# A minibinder on the surface of a MaoC-like dehydratase

The surface covered by this binder was a patch of β-strands and neighbouring loops on the MaoC-like dehydratase from Rhodopseudomonas. The binder, a chain of 66 residues, lay across it with two helices.

Target sequence: MTLLTFEDFPPGHFGHFGPRRVTREEITAFAAEFDPQPMHLDERAAASSMLKGLSGSGWHLCSIMMRMMYDGYIKNTASLGSPGVNEMRWMAPFRPGDDLTIDVEVVEARVSNSRPDTGIVTFKCYVRNGRGQMLCEMVSPIIIRRREAVANESN

Starting binder: LSPETILELMFIVSDEMMRVRRKKAAAAASGDASSEEQEEKNDAELERLQELYAELYKELYRLQQQ

Co-folded model of the target and the binder:
Amino acid sequence: MTLLTFEDFPPGHFGHFGPRRVTREEITAFAAEFDPQPMHLDERAAASSMLKGLSGSGWHLCSIMMRMMYDGYIKNTASLGSPGVNEMRWMAPFRPGDDLTIDVEVVEARVSNSRPDTGIVTFKCYVRNGRGQMLCEMVSPIIIRRREAVANESN
Amino acid sequence: LSPETILELMFIVSDEMMRVRRKKAAAAASGDASSEEQEEKNDAELERLQELYAELYKELYRLQQQ
């Protein structure tokens, strides 16, 4: 399969990916290992928390979002990774049984001055549940090889 | 339209946008770029799909504000 390259990511709406069902078991397993706050583990504690019920860790949501981006477009993209996250905002909790979706937009695309065989594509990714409620948004650049660079490697 | 229907349509349009992008990428990678006519058709189709997606997105956002 031919990889998508920098030239395939002009600014604008990119795509919509998912759905990805979230289970109670994965929420508690992730929290037990990485973020064992009681509202992510214990129904009783969660019910009395500000979140008003069992919810997953925001960091778990980031990992799910990353997998959804990978399955949606990154696996077929000549990606060299990302230098970081420009912005991450959690807006509402996600819960057992949610069907997560992502909506992806290219905010900016520019050729790298220091590595001209690559470009920097800045994505904005929005996570929603199956009712359309916004749960999270992230802005992050990905370094993507230009078409000529990919073609030269194959020769 | 319900939010569920709009989301379903957004998935369908997104799948088509990805299909067109992959077709364009394959043509470019072969070194035998498709005819100018075929490239113009692919560009126009992608633009039409992006416009449709934008309309669906606006409607989903509007319903979320009610």

The structures were generated by a model, and every effect on binding was predicted from them rather than measured. Each variant was built from the best design so far and compared with it.

## The second helix

Changing Y to S at position 53 weakened predicted binding. The tyrosine had rested against target H13, G15, H16 and D103, hydrogen-bonding to D103 and the backbone of G15. Serine reached only H13, and its new hydrogen bond there apparently could not replace the ring's broad contact.

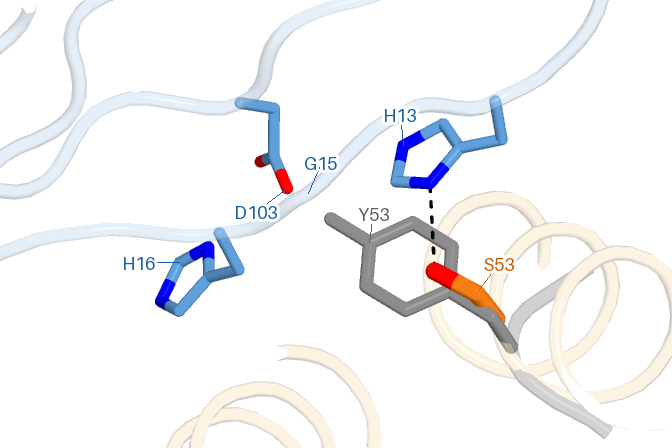
Y to S at position 53, with the old side chain in gray, the new one in orange and target H13, G15, H16 and D103 in blue. Only one of the repeated predictions is pictured each time, with dashes for its possible hydrogen bonds; a bond that most other predictions lack is treated as absent in the text.

With L to Y at position 60, predicted binding was much weaker. Leucine had lain against target R128, while the variant could not be placed reliably. The larger ring may not have fitted.

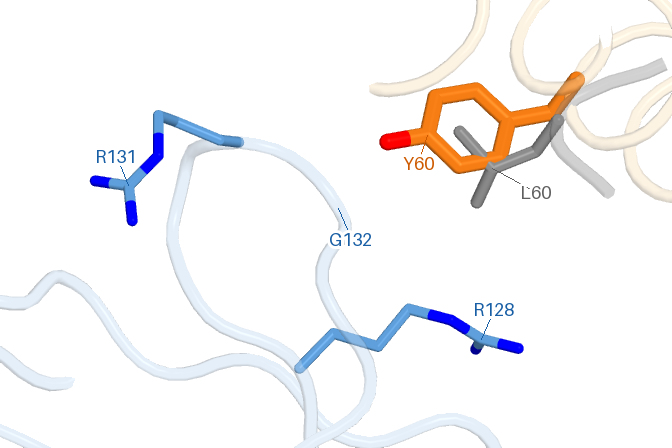
L to Y at position 60, with target R128, R131 and G132.

## The middle of the first helix

R to L at position 22 made predicted binding stronger. Arginine had only grazed target M1 and N76, whereas leucine settled against L4 and N76, suggesting that this spot suited a nonpolar side chain. Binder A26 also met target T2, although binder Q50 lost a hydrogen bond. The edit was kept.

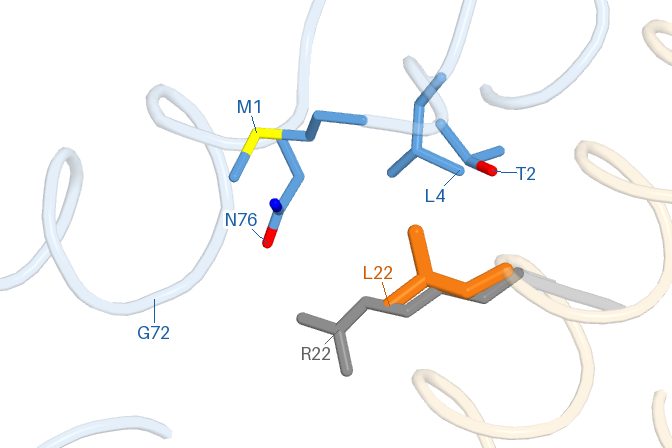
R to L at position 22, with target M1, T2, L4 and N76.

Pairing M to Y at position 10 with R to Q at position 21 gave much weaker predicted binding. Methionine had touched target H16, and arginine had lain against F14 while hydrogen-bonding to its backbone. No dependable pose emerged, and neither edit could be blamed alone.

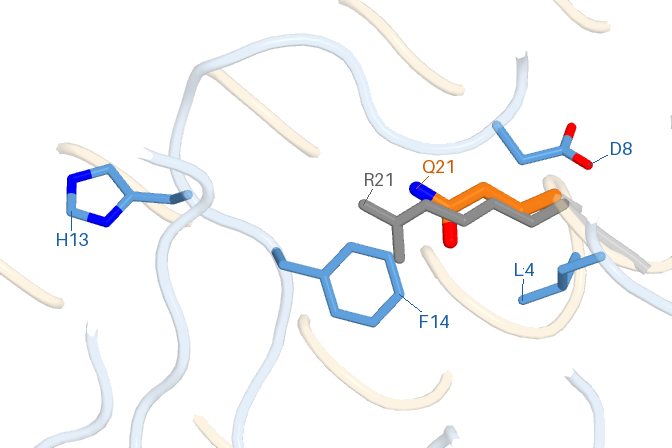
R to Q at position 21, laid onto the earlier design's pose, with target L4, D8, H13 and F14.

## The edges of the patch

Predicted binding weakened with Q to A at position 64. Glutamine had touched target G132, and the shorter alanine made no lasting contact in this setting, which may explain the loss.

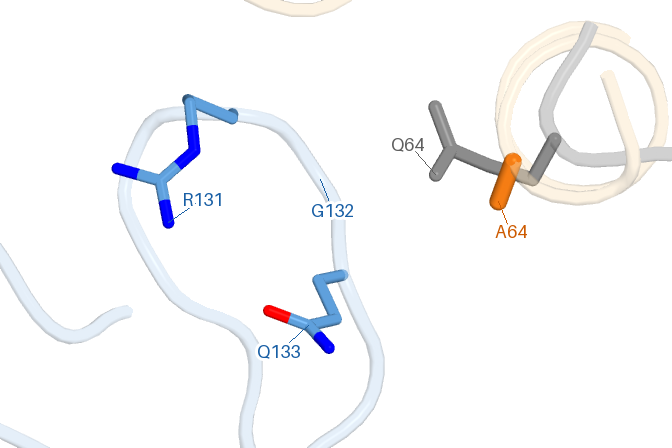
Q to A at position 64, with target R131, G132 and Q133.

L to F at position 22 left predicted binding about the same. The ring met target L4 and N76 just as leucine had, while binder A26 lost touch with target T2. Leucine stayed.

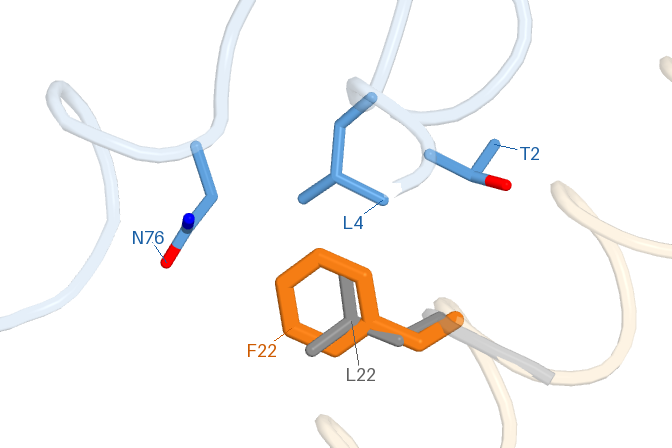
L to F at position 22, with target T2, L4 and N76.

After A to Y at position 26, predicted binding was weaker. Both residues touched target T2, but binder A28 lost its contact with target R147. The added bulk may have nudged this stretch of helix without gaining a partner.

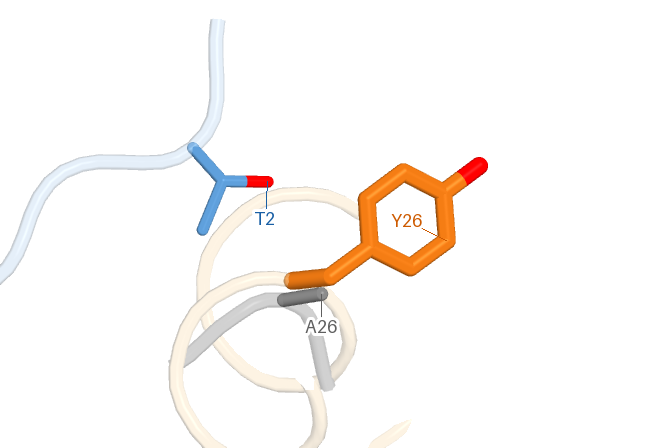
A to Y at position 26, with target T2.

L to Q at position 7 strengthened predicted binding. Leucine had simply leaned on target G130. Glutamine hydrogen-bonded to target H16 and T101 and to the backbone of N129 and G130. Its amide, both a donor and an acceptor, probably suited this polar corner better. Binder P3 also reached target R131, and binder Q64 moved from target G132 to R128 and M134. The edit was carried forward.

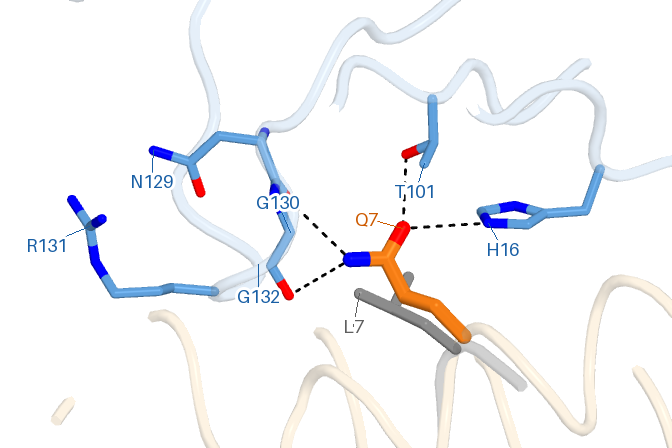
L to Q at position 7, with target H16, T101, N129 and G130.

## The target's aromatic cluster

M to I at position 18 made predicted binding much weaker. Methionine had reached target L4, F14, F17 and Y73, while isoleucine kept only the phenylalanines. Both side chains are hydrophobic, so the difference probably lay in shape: methionine is long and flexible, and isoleucine branches close to the backbone.

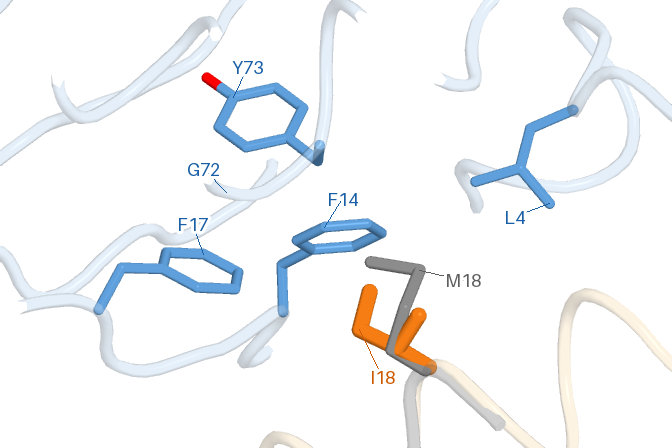
M to I at position 18, with target L4, F14, F17 and Y73.

## Along both helices

Together, Y to E at position 61 and Q to A at position 64 gave stronger predicted binding, and both were kept. Position 61 only skimmed target R128 before and after. Alanine touched target G132, giving up glutamine's hydrogen bond to R128 and its contact with M134. Glutamate may have offered the arginine some attraction at a distance, but the contacts did not explain the gain.

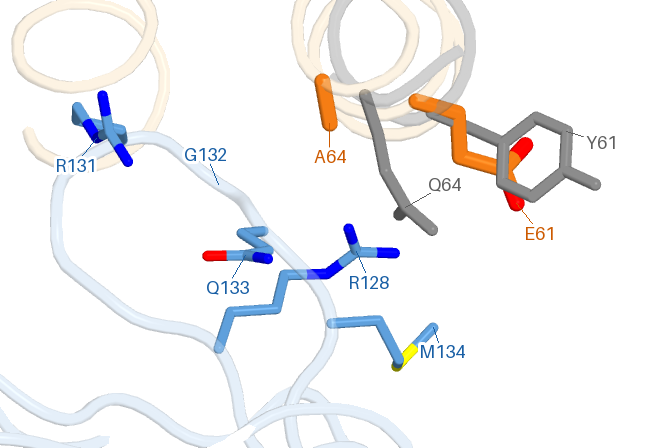
Y to E at position 61 and Q to A at position 64, with target R128, G132 and M134.

The next variant combined F to L at position 11, N to Y at position 42, D to Q at position 43 and Q to I at position 50. Predicted binding was stronger, and it became the best design so far. Leucine retained target H16, F17 and G18 but released P19 and T101. Positions 42 and 43 had no stable partners, and isoleucine lost glutamine's hydrogen bond to the backbone of target H13. Elsewhere, binder E4 gained a backbone-to-backbone hydrogen bond with target G130, while binder M18 left target L4. No single edit could take the credit.

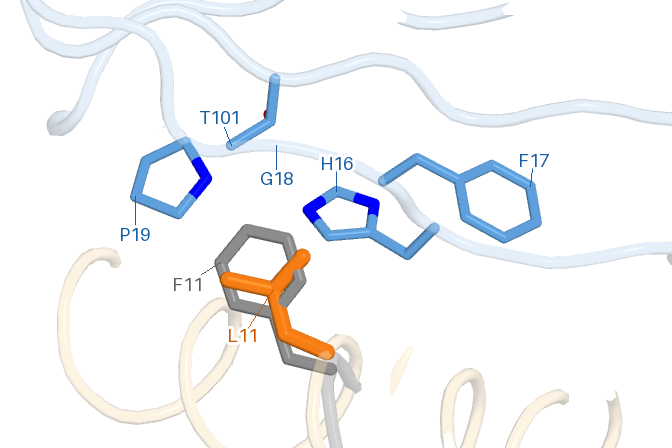
F to L at position 11, with target H16, F17, G18, P19 and T101.

Combining M to I at position 17, R to I at position 21, L to V at position 22 and L to F at position 60 weakened predicted binding greatly. The binder shifted, and position 17 remained marginal. Position 21 lost its hydrogen bond to target F14, valine traded target L4 and N76 for M1, and phenylalanine lost hold of target R128. The damage may have been shared among the edits.

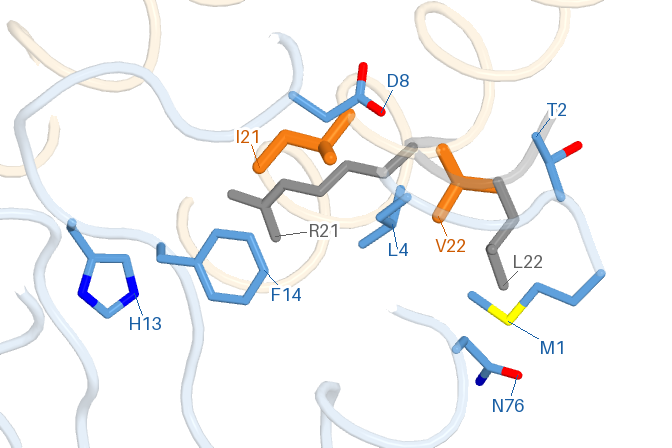
R to I at position 21 and L to V at position 22, with target M1, L4, F14 and N76.

E to K at position 45 hardly changed predicted binding. Neither residue engaged the target steadily, which probably made the charge reversal harmless. It was not kept.

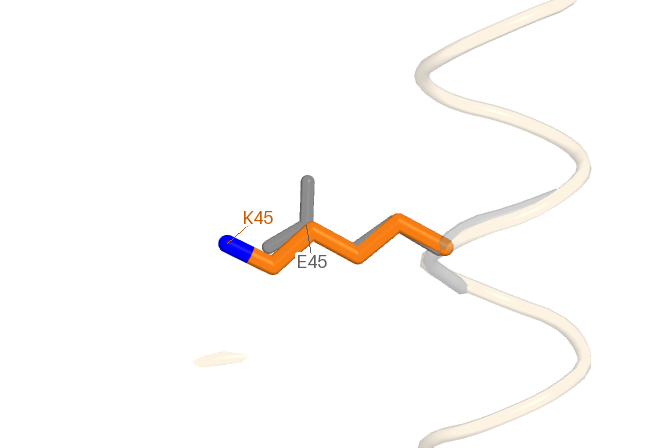
E to K at position 45, with no target residue near enough to draw.

## Over the target's strands

Predicted binding held about level with Y to N at position 57. Tyrosine had rested on target H13 and D103, and asparagine merely brushed them and R128. The ring's contacts therefore seemed dispensable, though tyrosine remained.

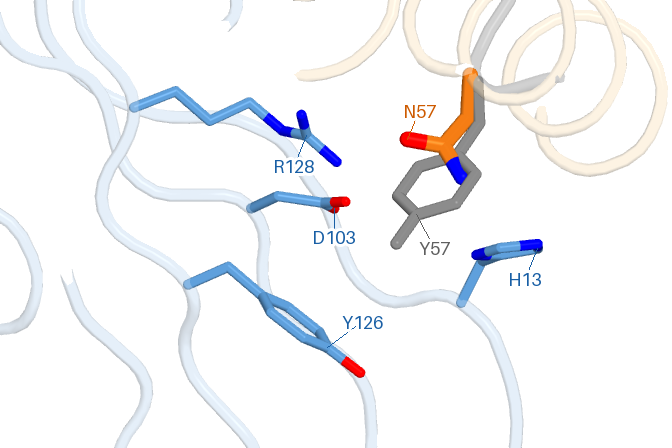
Y to N at position 57, with target H13, D103, Y126 and R128.

A variant carrying P to Q at position 3, L to H at position 11, A to S at position 26 and Y to S at position 57 had weaker predicted binding. Positions 3 and 57 loosened their contacts, while position 26 still touched target T2. Histidine exchanged leucine's packing for a hydrogen bond to the backbone of target G18. Binder E4 and Q7 also lost hydrogen bonds, leaving several possible causes.

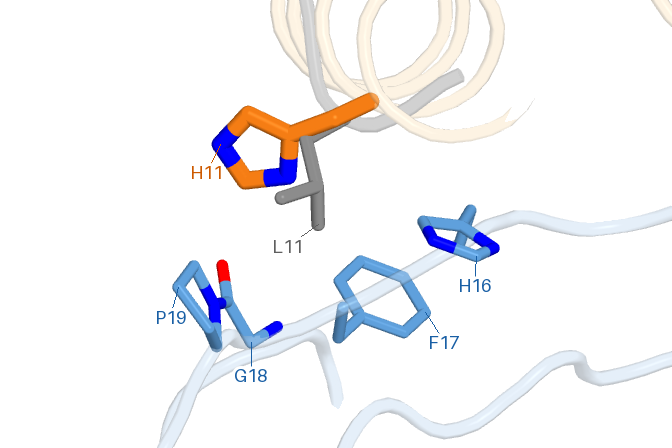
L to H at position 11, with target H16, F17, G18 and P19.

M to K at position 10 with A to N at position 64 left predicted binding essentially unchanged. Lysine still touched target H16 and formed a salt bridge with D103, but sat near the like charge of R128. Asparagine bonded to the backbone of target G132, while binder E4 and Q7 lost bonds to target G130 and H16, respectively. Gains and losses may have cancelled, and neither edit was kept.

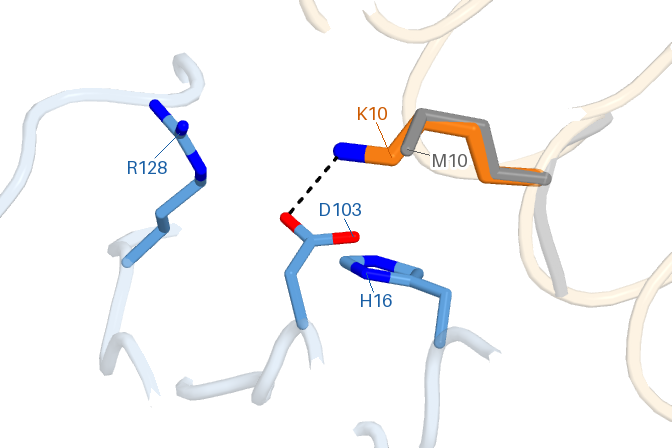
M to K at position 10, with target H16, D103 and R128.

With S to H at position 14, predicted binding became much weaker. Serine had nestled against target G15 and H16, hydrogen-bonding to the latter's backbone. The variant had no trustworthy pose, but so close an approach probably left little room for a ring.

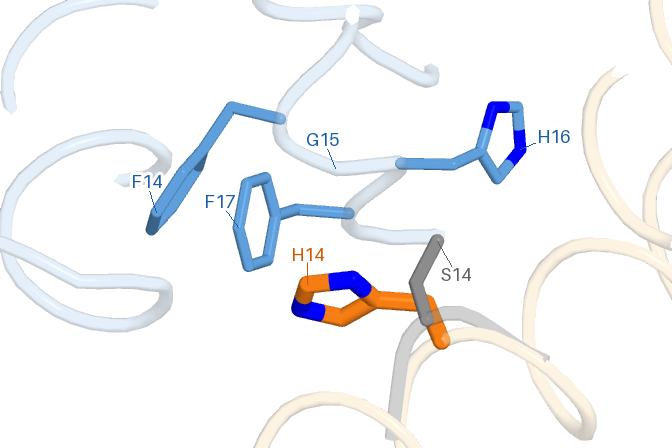
S to H at position 14, with target F14, G15, H16 and F17.

## The flanking loops

L to M at position 22 together with A to Q at position 64 made little difference to predicted binding. Methionine preserved the contacts with target L4 and N76. Glutamine bonded to the backbone of target R131 and Q133, perhaps offset by the loss of binder E4's bond to target G130. The pair was not carried forward.

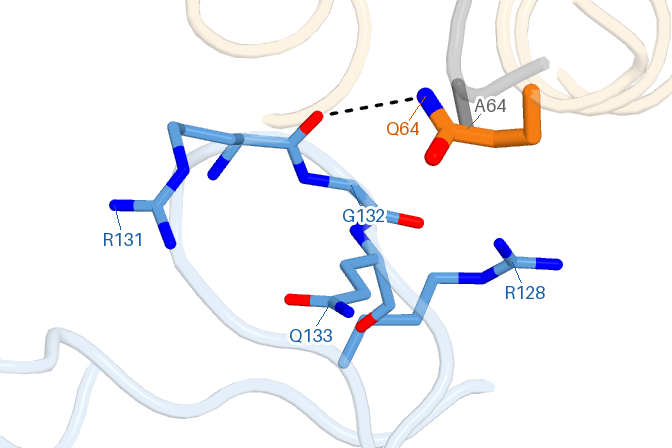
A to Q at position 64, with target R128, R131, G132 and Q133.

Tried in this newer background, L to F at position 22 again gave similar predicted binding. The ring added target M1 to its partners, but binder Q7 and A26 lost packing against target H16 and T2, respectively. Leucine was retained.

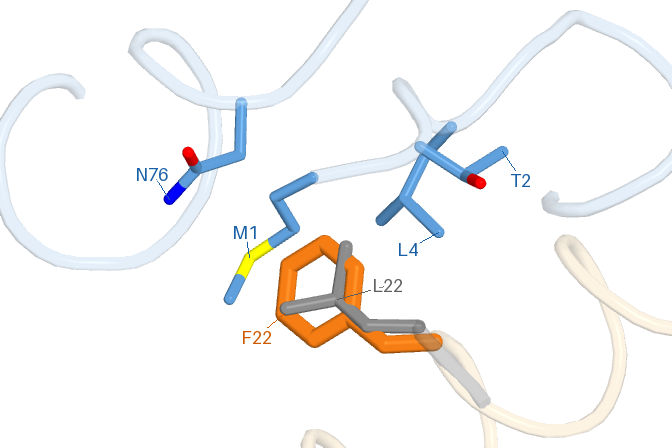
L to F at position 22, with target M1, T2, L4 and N76.

## The whole interface

The best design overall carried L to Q at position 7, F to L at 11, R to L at 22, N to Y at 42, D to Q at 43, Q to I at 50, Y to E at 61 and Q to A at 64. Its predicted binding was much stronger than the starting binder's, and its interface was modelled with confidence.

Final binder: LSPETIQELMLIVSDEMMRVRLKKAAAAASGDASSEEQEEKYQAELERLIELYAELYKELERLAQQ

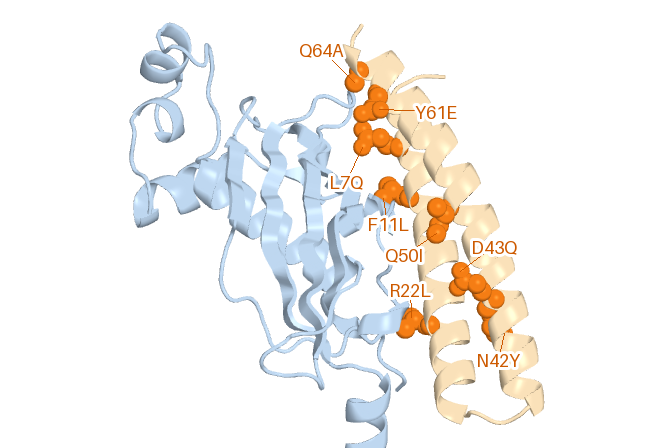
The final complex, with the target in pale blue, the binder in pale orange and side chains that differ from the start as orange spheres.

On the first helix, the predictions favored glutamine at position 7 to bond with target H16, T101 and the nearby loop, and a small serine at 14 against the strand. They favored flexible methionine at 18 among the target's aromatic rings, and a nonpolar residue at 22, where leucine, phenylalanine and methionine fared alike. Arginine at 21 supplied a hydrogen bond to the target's backbone, though it was never edited alone. On the second helix, they favored tyrosine at 53, spanning target G15 and D103, and leucine at 60 against target R128.

Binder positions 45 and 57 tolerated the single edits tried, while the outcome at 64 varied with its context. The predictions argued against rings at 14, 26 and 60, against isoleucine at 18 and against shrinking 53 to serine. Extra hydrogen bonds or a salt bridge did not ensure stronger predicted binding when other contacts gave way.